Biochemist: The target is a KTSC domain-containing protein from Photobacterium: MINWITVESNSIRKVGYNETKNELYVDMGQRQPYCVFSEVSKYAFYHFASAESIEDHFNSHIKPVYSQVIV

The starting nanobody, numbered sequentially along its chain, is: ELQLVESGGGLVQAGGSLTVSCAASGDTSGITAMGWSRQAPGKERELVAEISNSGEANYADTVKGRFTISRDNAKNTLYLQMNSLKPEDTAMYYCAAYVRIGPNEFVIHWGQGTQVTVSG

Structural biologist: All structures and binding effects here are computed predictions, not laboratory measurements.

Biochemist: How does N104->G, in the binder's CDR3, change binding?

Structural biologist: It leaves predicted binding about as is, so N104 stays. Glycine gives up contact with target M1 but keeps the backbone hydrogen bond to target W4, suggesting that the side-chain contact adds little.

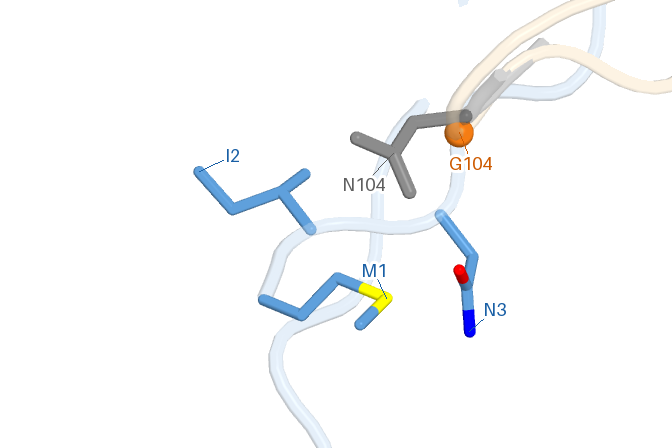
N104->G beside target M1, I2 and N3, with the old side chain gray, the new residue orange and target residues blue. These views use one predicted model apiece and draw its polar contacts as dashes; the text goes by what most predictions agree on, which may be fewer bonds.

Biochemist: Suppose I claim that F106->H, also in CDR3, makes a better binder. Do you agree?

Structural biologist: I agree: it is predicted to bind far better and becomes the best design so far. Phenylalanine rests against target N3 while its backbone pairs with target W4 and T6. Histidine keeps that pairing and adds a hydrogen bond to W4's backbone. A compact polar ring probably suits the exposed backbone of this strand.

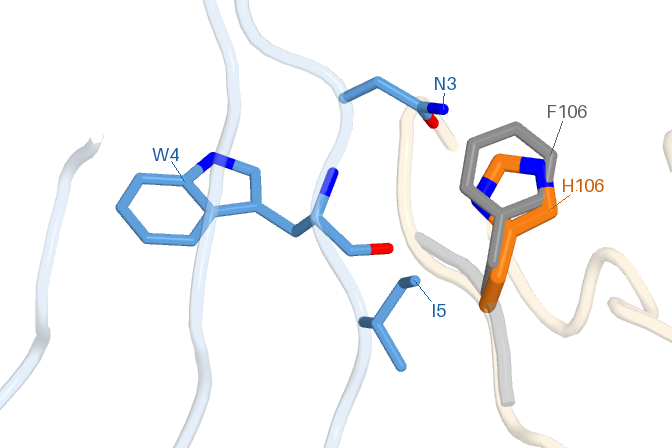
F106->H with target N3, W4 and I5.

Biochemist: Is there any binding penalty from Y98->W in CDR3?

Structural biologist: Yes, a predicted penalty, so Y98 stays. Both rings lie against target I5 and Y46, but tryptophan loses the hydrogen bond to target S50. Its larger ring may fit less comfortably between the target's strand and helix.

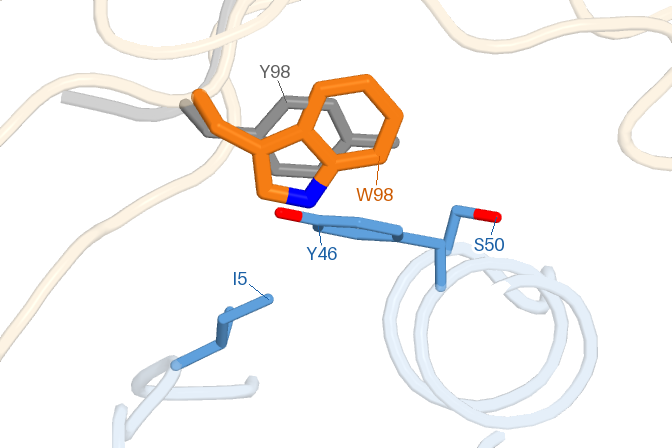
Y98->W with target I5, Y46 and S50.

Biochemist: What does E105->F/H106->K do to binding?

Structural biologist: It sharply erodes predicted binding and is dropped. In CDR3, F105 trades glutamate's hydrogen bond to target T6 for contact with target W4 and K14. Lysine retains the backbone pairing but lacks histidine's extra bond, and binder E56 loses its salt bridge to target K42. Either substitution could be responsible.

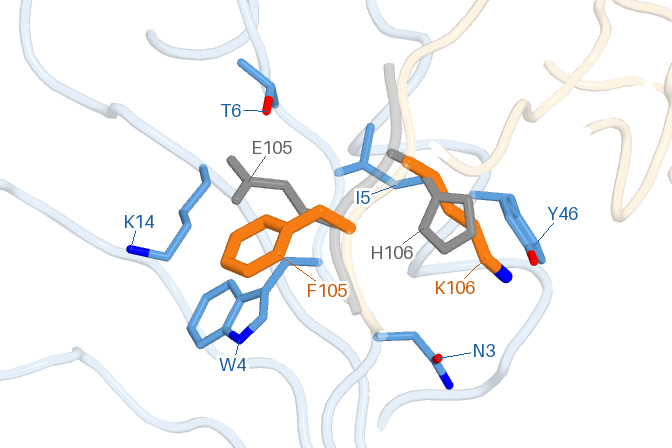
E105->F/H106->K with target N3, W4, T6 and K14.

Biochemist: Would you agree that E105->D/H106->Y beats the best design so far?

Structural biologist: No, it is predicted to bind far worse. The shorter aspartate exchanges the bond to target T6 for a salt bridge with target K14. Tyrosine lies along target N3, W4 and I5, without histidine's extra hydrogen bond. The new contacts apparently cannot replace the old ones.

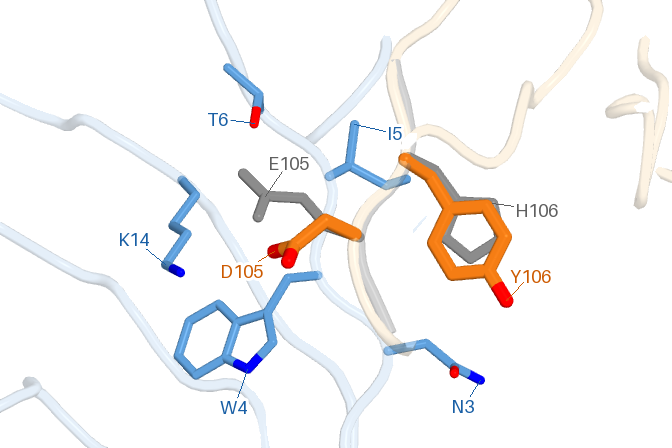
E105->D/H106->Y with target N3, W4, I5, T6 and K14.

Biochemist: Does R100->E carry a penalty?

Structural biologist: None is predicted, and no bonus either, so R100 stays. Neither side chain at this CDR3 position makes lasting contact with the target, which may be why reversing the charge matters so little.

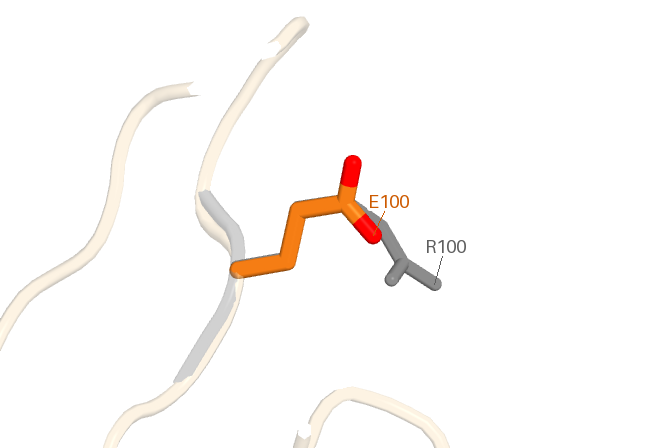
R100->E, with no target residue near enough to draw.

Biochemist: How does Y98->S/N104->R affect binding?

Structural biologist: Predicted binding stays about level, and neither substitution is kept. Serine only grazes target I5, losing tyrosine's contacts with target Y46 and S50. Arginine preserves asparagine's contacts and adds a hydrogen bond to target N3. A gain might offset a loss, or both might be minor.

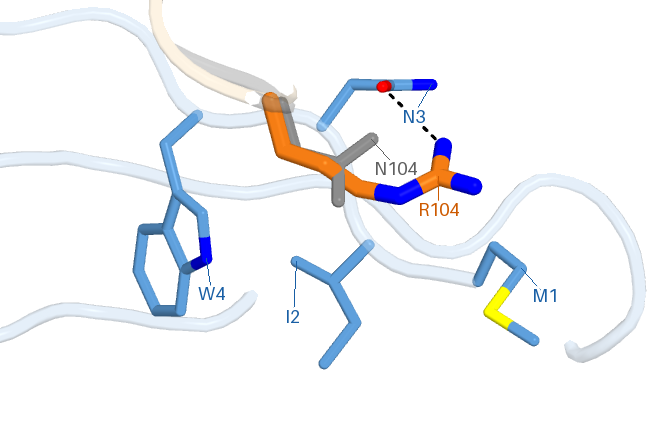
N104->R with target M1, I2, N3 and W4.

Biochemist: Say I call E56->D/N104->G an improvement. Do you agree?

Structural biologist: I disagree; it is predicted to be about equal and is not carried forward. In CDR2, aspartate loses the salt bridge to target K42 but also escapes the nearby negative charge of target E19, so those effects may cancel. Glycine again loses target M1. Meanwhile, binder N58 meets target K42, and binder E105 switches from target T6 to K14.

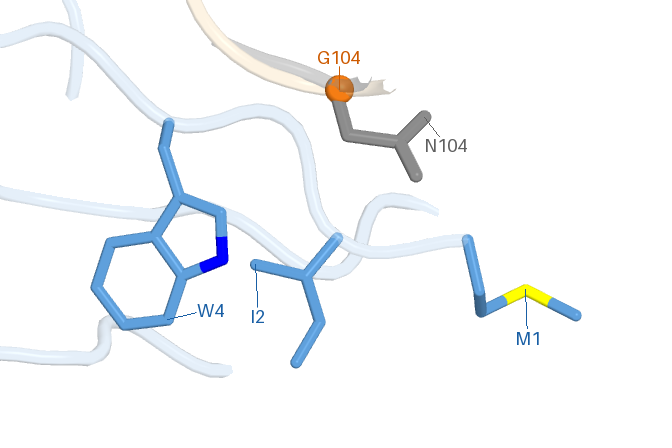
N104->G with target M1, I2 and W4.

Biochemist: Is there a cost to E56->Q/E105->L?

Structural biologist: Yes, a large predicted cost, so both glutamates stay. The substitutions remove the charge that pairs with target K42 and the group that bonds to target T6. The variant cannot be placed reliably on the target, so its contacts are unknown.

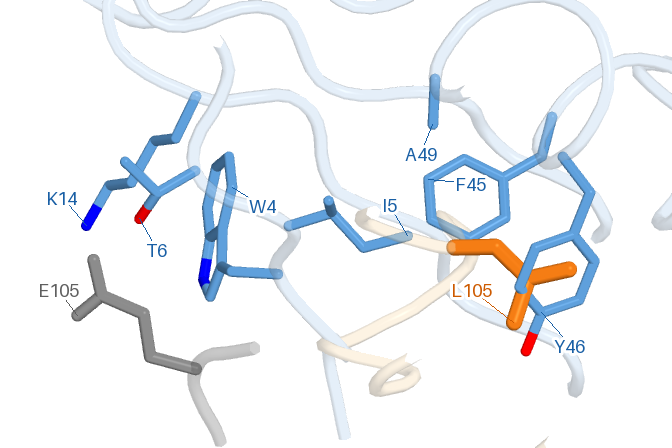
E105->L, with the variant laid onto the earlier design's pose, near target W4, T6, K14 and Y46.

Biochemist: Briefly, what does E50->V/V107->I do?

Structural biologist: It boosts predicted binding, and both substitutions join H106 in the best design so far. In CDR2, valine sits against target Y46 as glutamate did, while CDR3 residue 107 still only brushes target T6. Binder I108 gains contact with target S50, and binder Y98 loses its hydrogen bond there, so that bond seems dispensable. A nonpolar neighbor may suit the Y46 ring better than a carboxylate, but neither substitution can be credited alone.

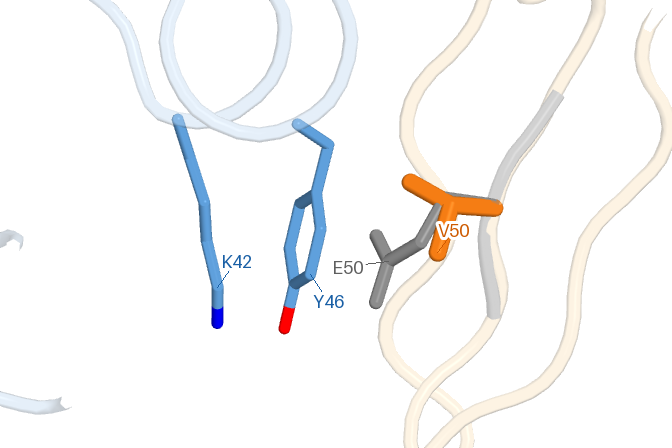
E50->V with target K42 and Y46.

Biochemist: My claim is that H106->W binds better than the best design so far. Agree or disagree?

Structural biologist: Disagree; it is predicted to bind far worse, so H106 stays. In the current design, histidine hydrogen-bonds to target N3 as well as to the backbone of target W4. Tryptophan keeps the backbone pairing and leans on N3, but makes neither extra bond. This single substitution suggests that well-placed polar atoms matter more here than ring area.

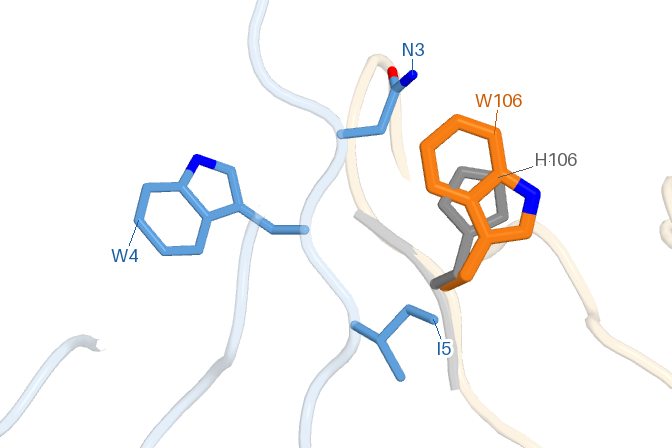
H106->W with target N3, W4 and I5.

Biochemist: Any penalty from E56->W/I108->S?

Structural biologist: Yes, a heavy predicted penalty, and the pair is dropped. Tryptophan cannot form the salt bridge to target K42, and serine removes the CDR3 hydrophobic bulk that nestles against target I5, A49 and S50. Either loss could matter, but no dependable binding arrangement emerges to inspect.

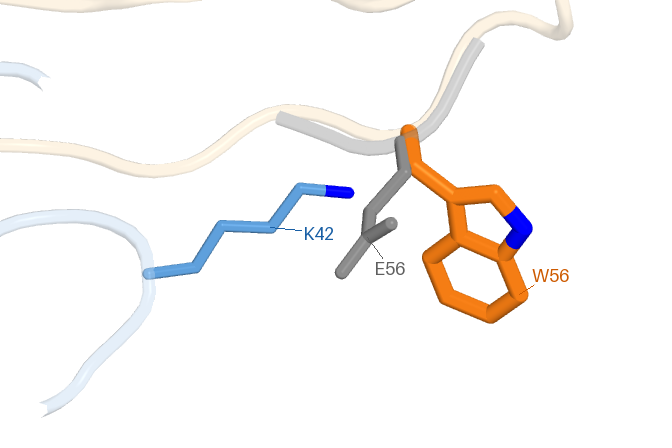
E56->W, with the variant laid onto the earlier design's pose, near target K42.

Biochemist: How does V50->E/H106->F change binding?

Structural biologist: It greatly weakens predicted binding, so V50 and H106 stay. Glutamate still touches target Y46, while phenylalanine replaces histidine's extra hydrogen bonds with packing against target N3 and I5. Only I107 now differs from the start, and it appears unable to sustain the gains alone.

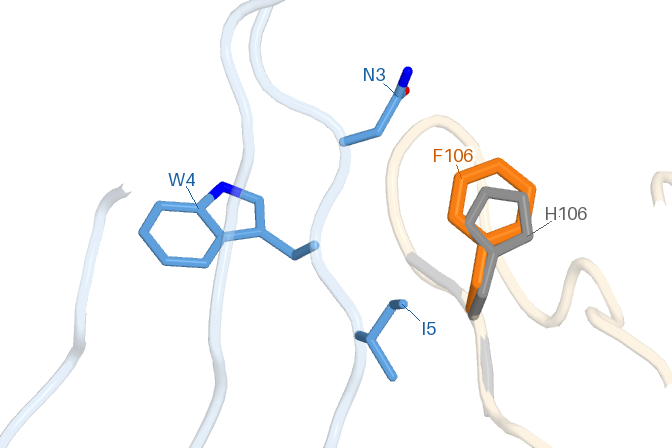
H106->F with target N3, W4 and I5.

Biochemist: Would you agree that I101->Q/H106->L is a better binder?

Structural biologist: No, it is predicted to bind worse and is set aside. In CDR3, glutamine loses isoleucine's faint contact with target T6. Leucine maintains the backbone pairing and touches target I5, but its side chain cannot hydrogen-bond. That fits a preference for histidine, although Q101 may contribute.

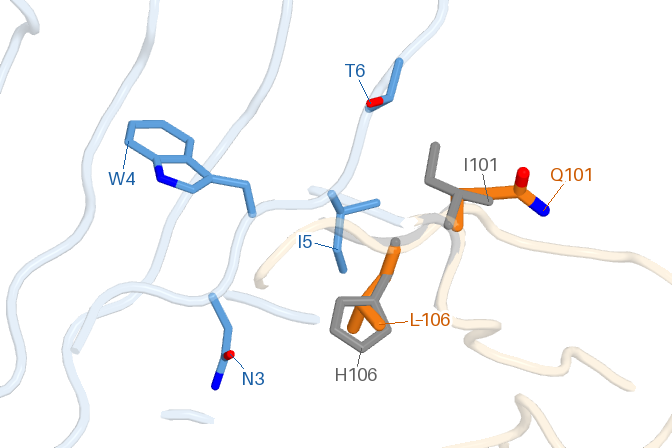
I101->Q/H106->L with target N3, W4, I5 and T6.

Biochemist: Does I108->Y cost anything?

Structural biologist: Yes, a great deal of predicted binding, so I108 stays. Tyrosine keeps the contacts with target I5, A49 and S50 and adds a hydrogen bond to the backbone of target Y46. However, binder N104 loses both its contact with target M1 and its backbone bond to target W4. The bigger ring may pry that part of CDR3 away from the strand.

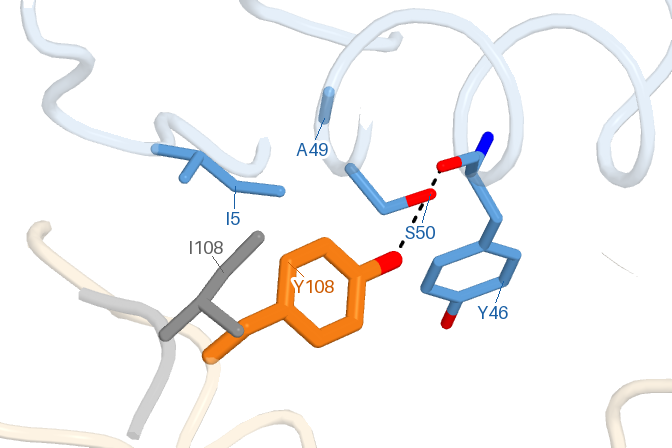
I108->Y with target I5, Y46, A49 and S50.

Biochemist: What is the effect of N104->V?

Structural biologist: It strongly erodes predicted binding, so N104 stays. Valine keeps the same contacts with target M1 and W4, so these do not explain the result, but the binder shifts on the target. Perhaps a side chain branched next to the backbone strains a loop shape that asparagine, glycine and arginine can adopt.

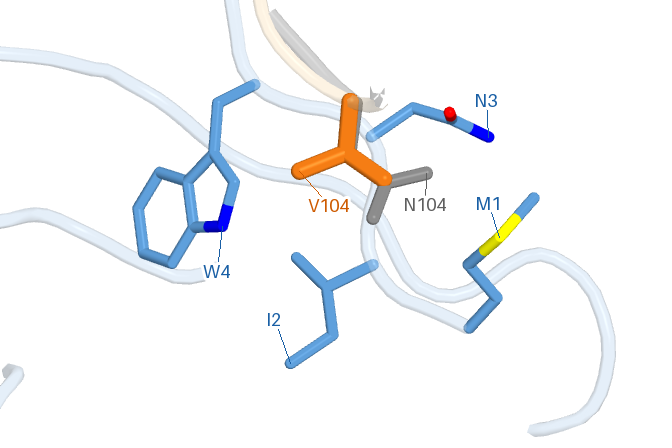
N104->V with target M1, I2, N3 and W4.

Biochemist: Suppose I say E56->Y/N104->Y beats the best design so far. Do you agree?

Structural biologist: I disagree; it is predicted to bind far worse and is dropped. The binder changes position, with its Y56 just skimming target E52 and the salt bridge to target K42 gone. Binder Y104 loses hold of target M1 and W4. The two effects cannot be separated.

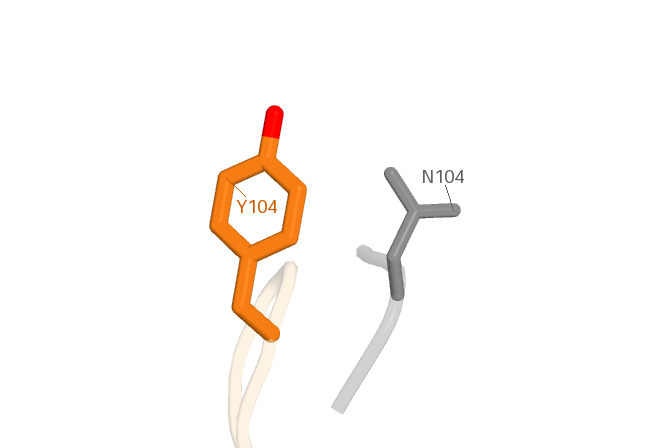
N104->Y, with the old binder laid onto the new pose and no target residue near enough to draw.

Biochemist: Which design is best overall?

Structural biologist: The one carrying E50->V/F106->H/V107->I, which has a confidently modelled interface and is predicted to bind far better than the start: ELQLVESGGGLVQAGGSLTVSCAASGDTSGITAMGWSRQAPGKERELVAVISNSGEANYADTVKGRFTISRDNAKNTLYLQMNSLKPEDTAMYYCAAYVRIGPNEHIIHWGQGTQVTVSG

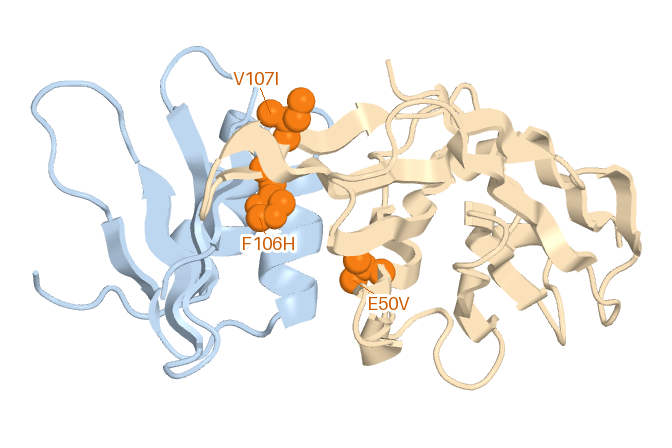
The final complex, with the target pale blue, the binder pale orange and the side chains from E50->V/F106->H/V107->I as orange spheres.

Biochemist: What does this target want from a binder?

Structural biologist: The predictions favor a CDR3 that pairs its backbone with target W4 and T6 through binder positions 104 and 106. The clearest preference is histidine at 106, which adds hydrogen bonds along that strand. Nearby, binder E105 bonds to target T6, while binder Y98 and I108 span target I5 and the helix, with a medium-sized hydrophobic side chain favored at 108.

Binder L47, V50, N58 and A60 cover the target helix around K42, Y43 and Y46, with nonpolar V50 favored in combination with I107. Binder E56 supplies a salt bridge, though aspartate is tolerated alongside G104. Framework Q39, E44, R45 and W110 meet target S50, E52 and H61, but no variant tests them.

The predictions argue against replacing binder H106, enlarging 98 to tryptophan or 108 to tyrosine, or placing valine at 104. Removing the negative charge at 56 or 105 also looks risky, though that evidence comes only from paired substitutions. They favor preserving the strand pairing and its compact polar contacts over adding bulk.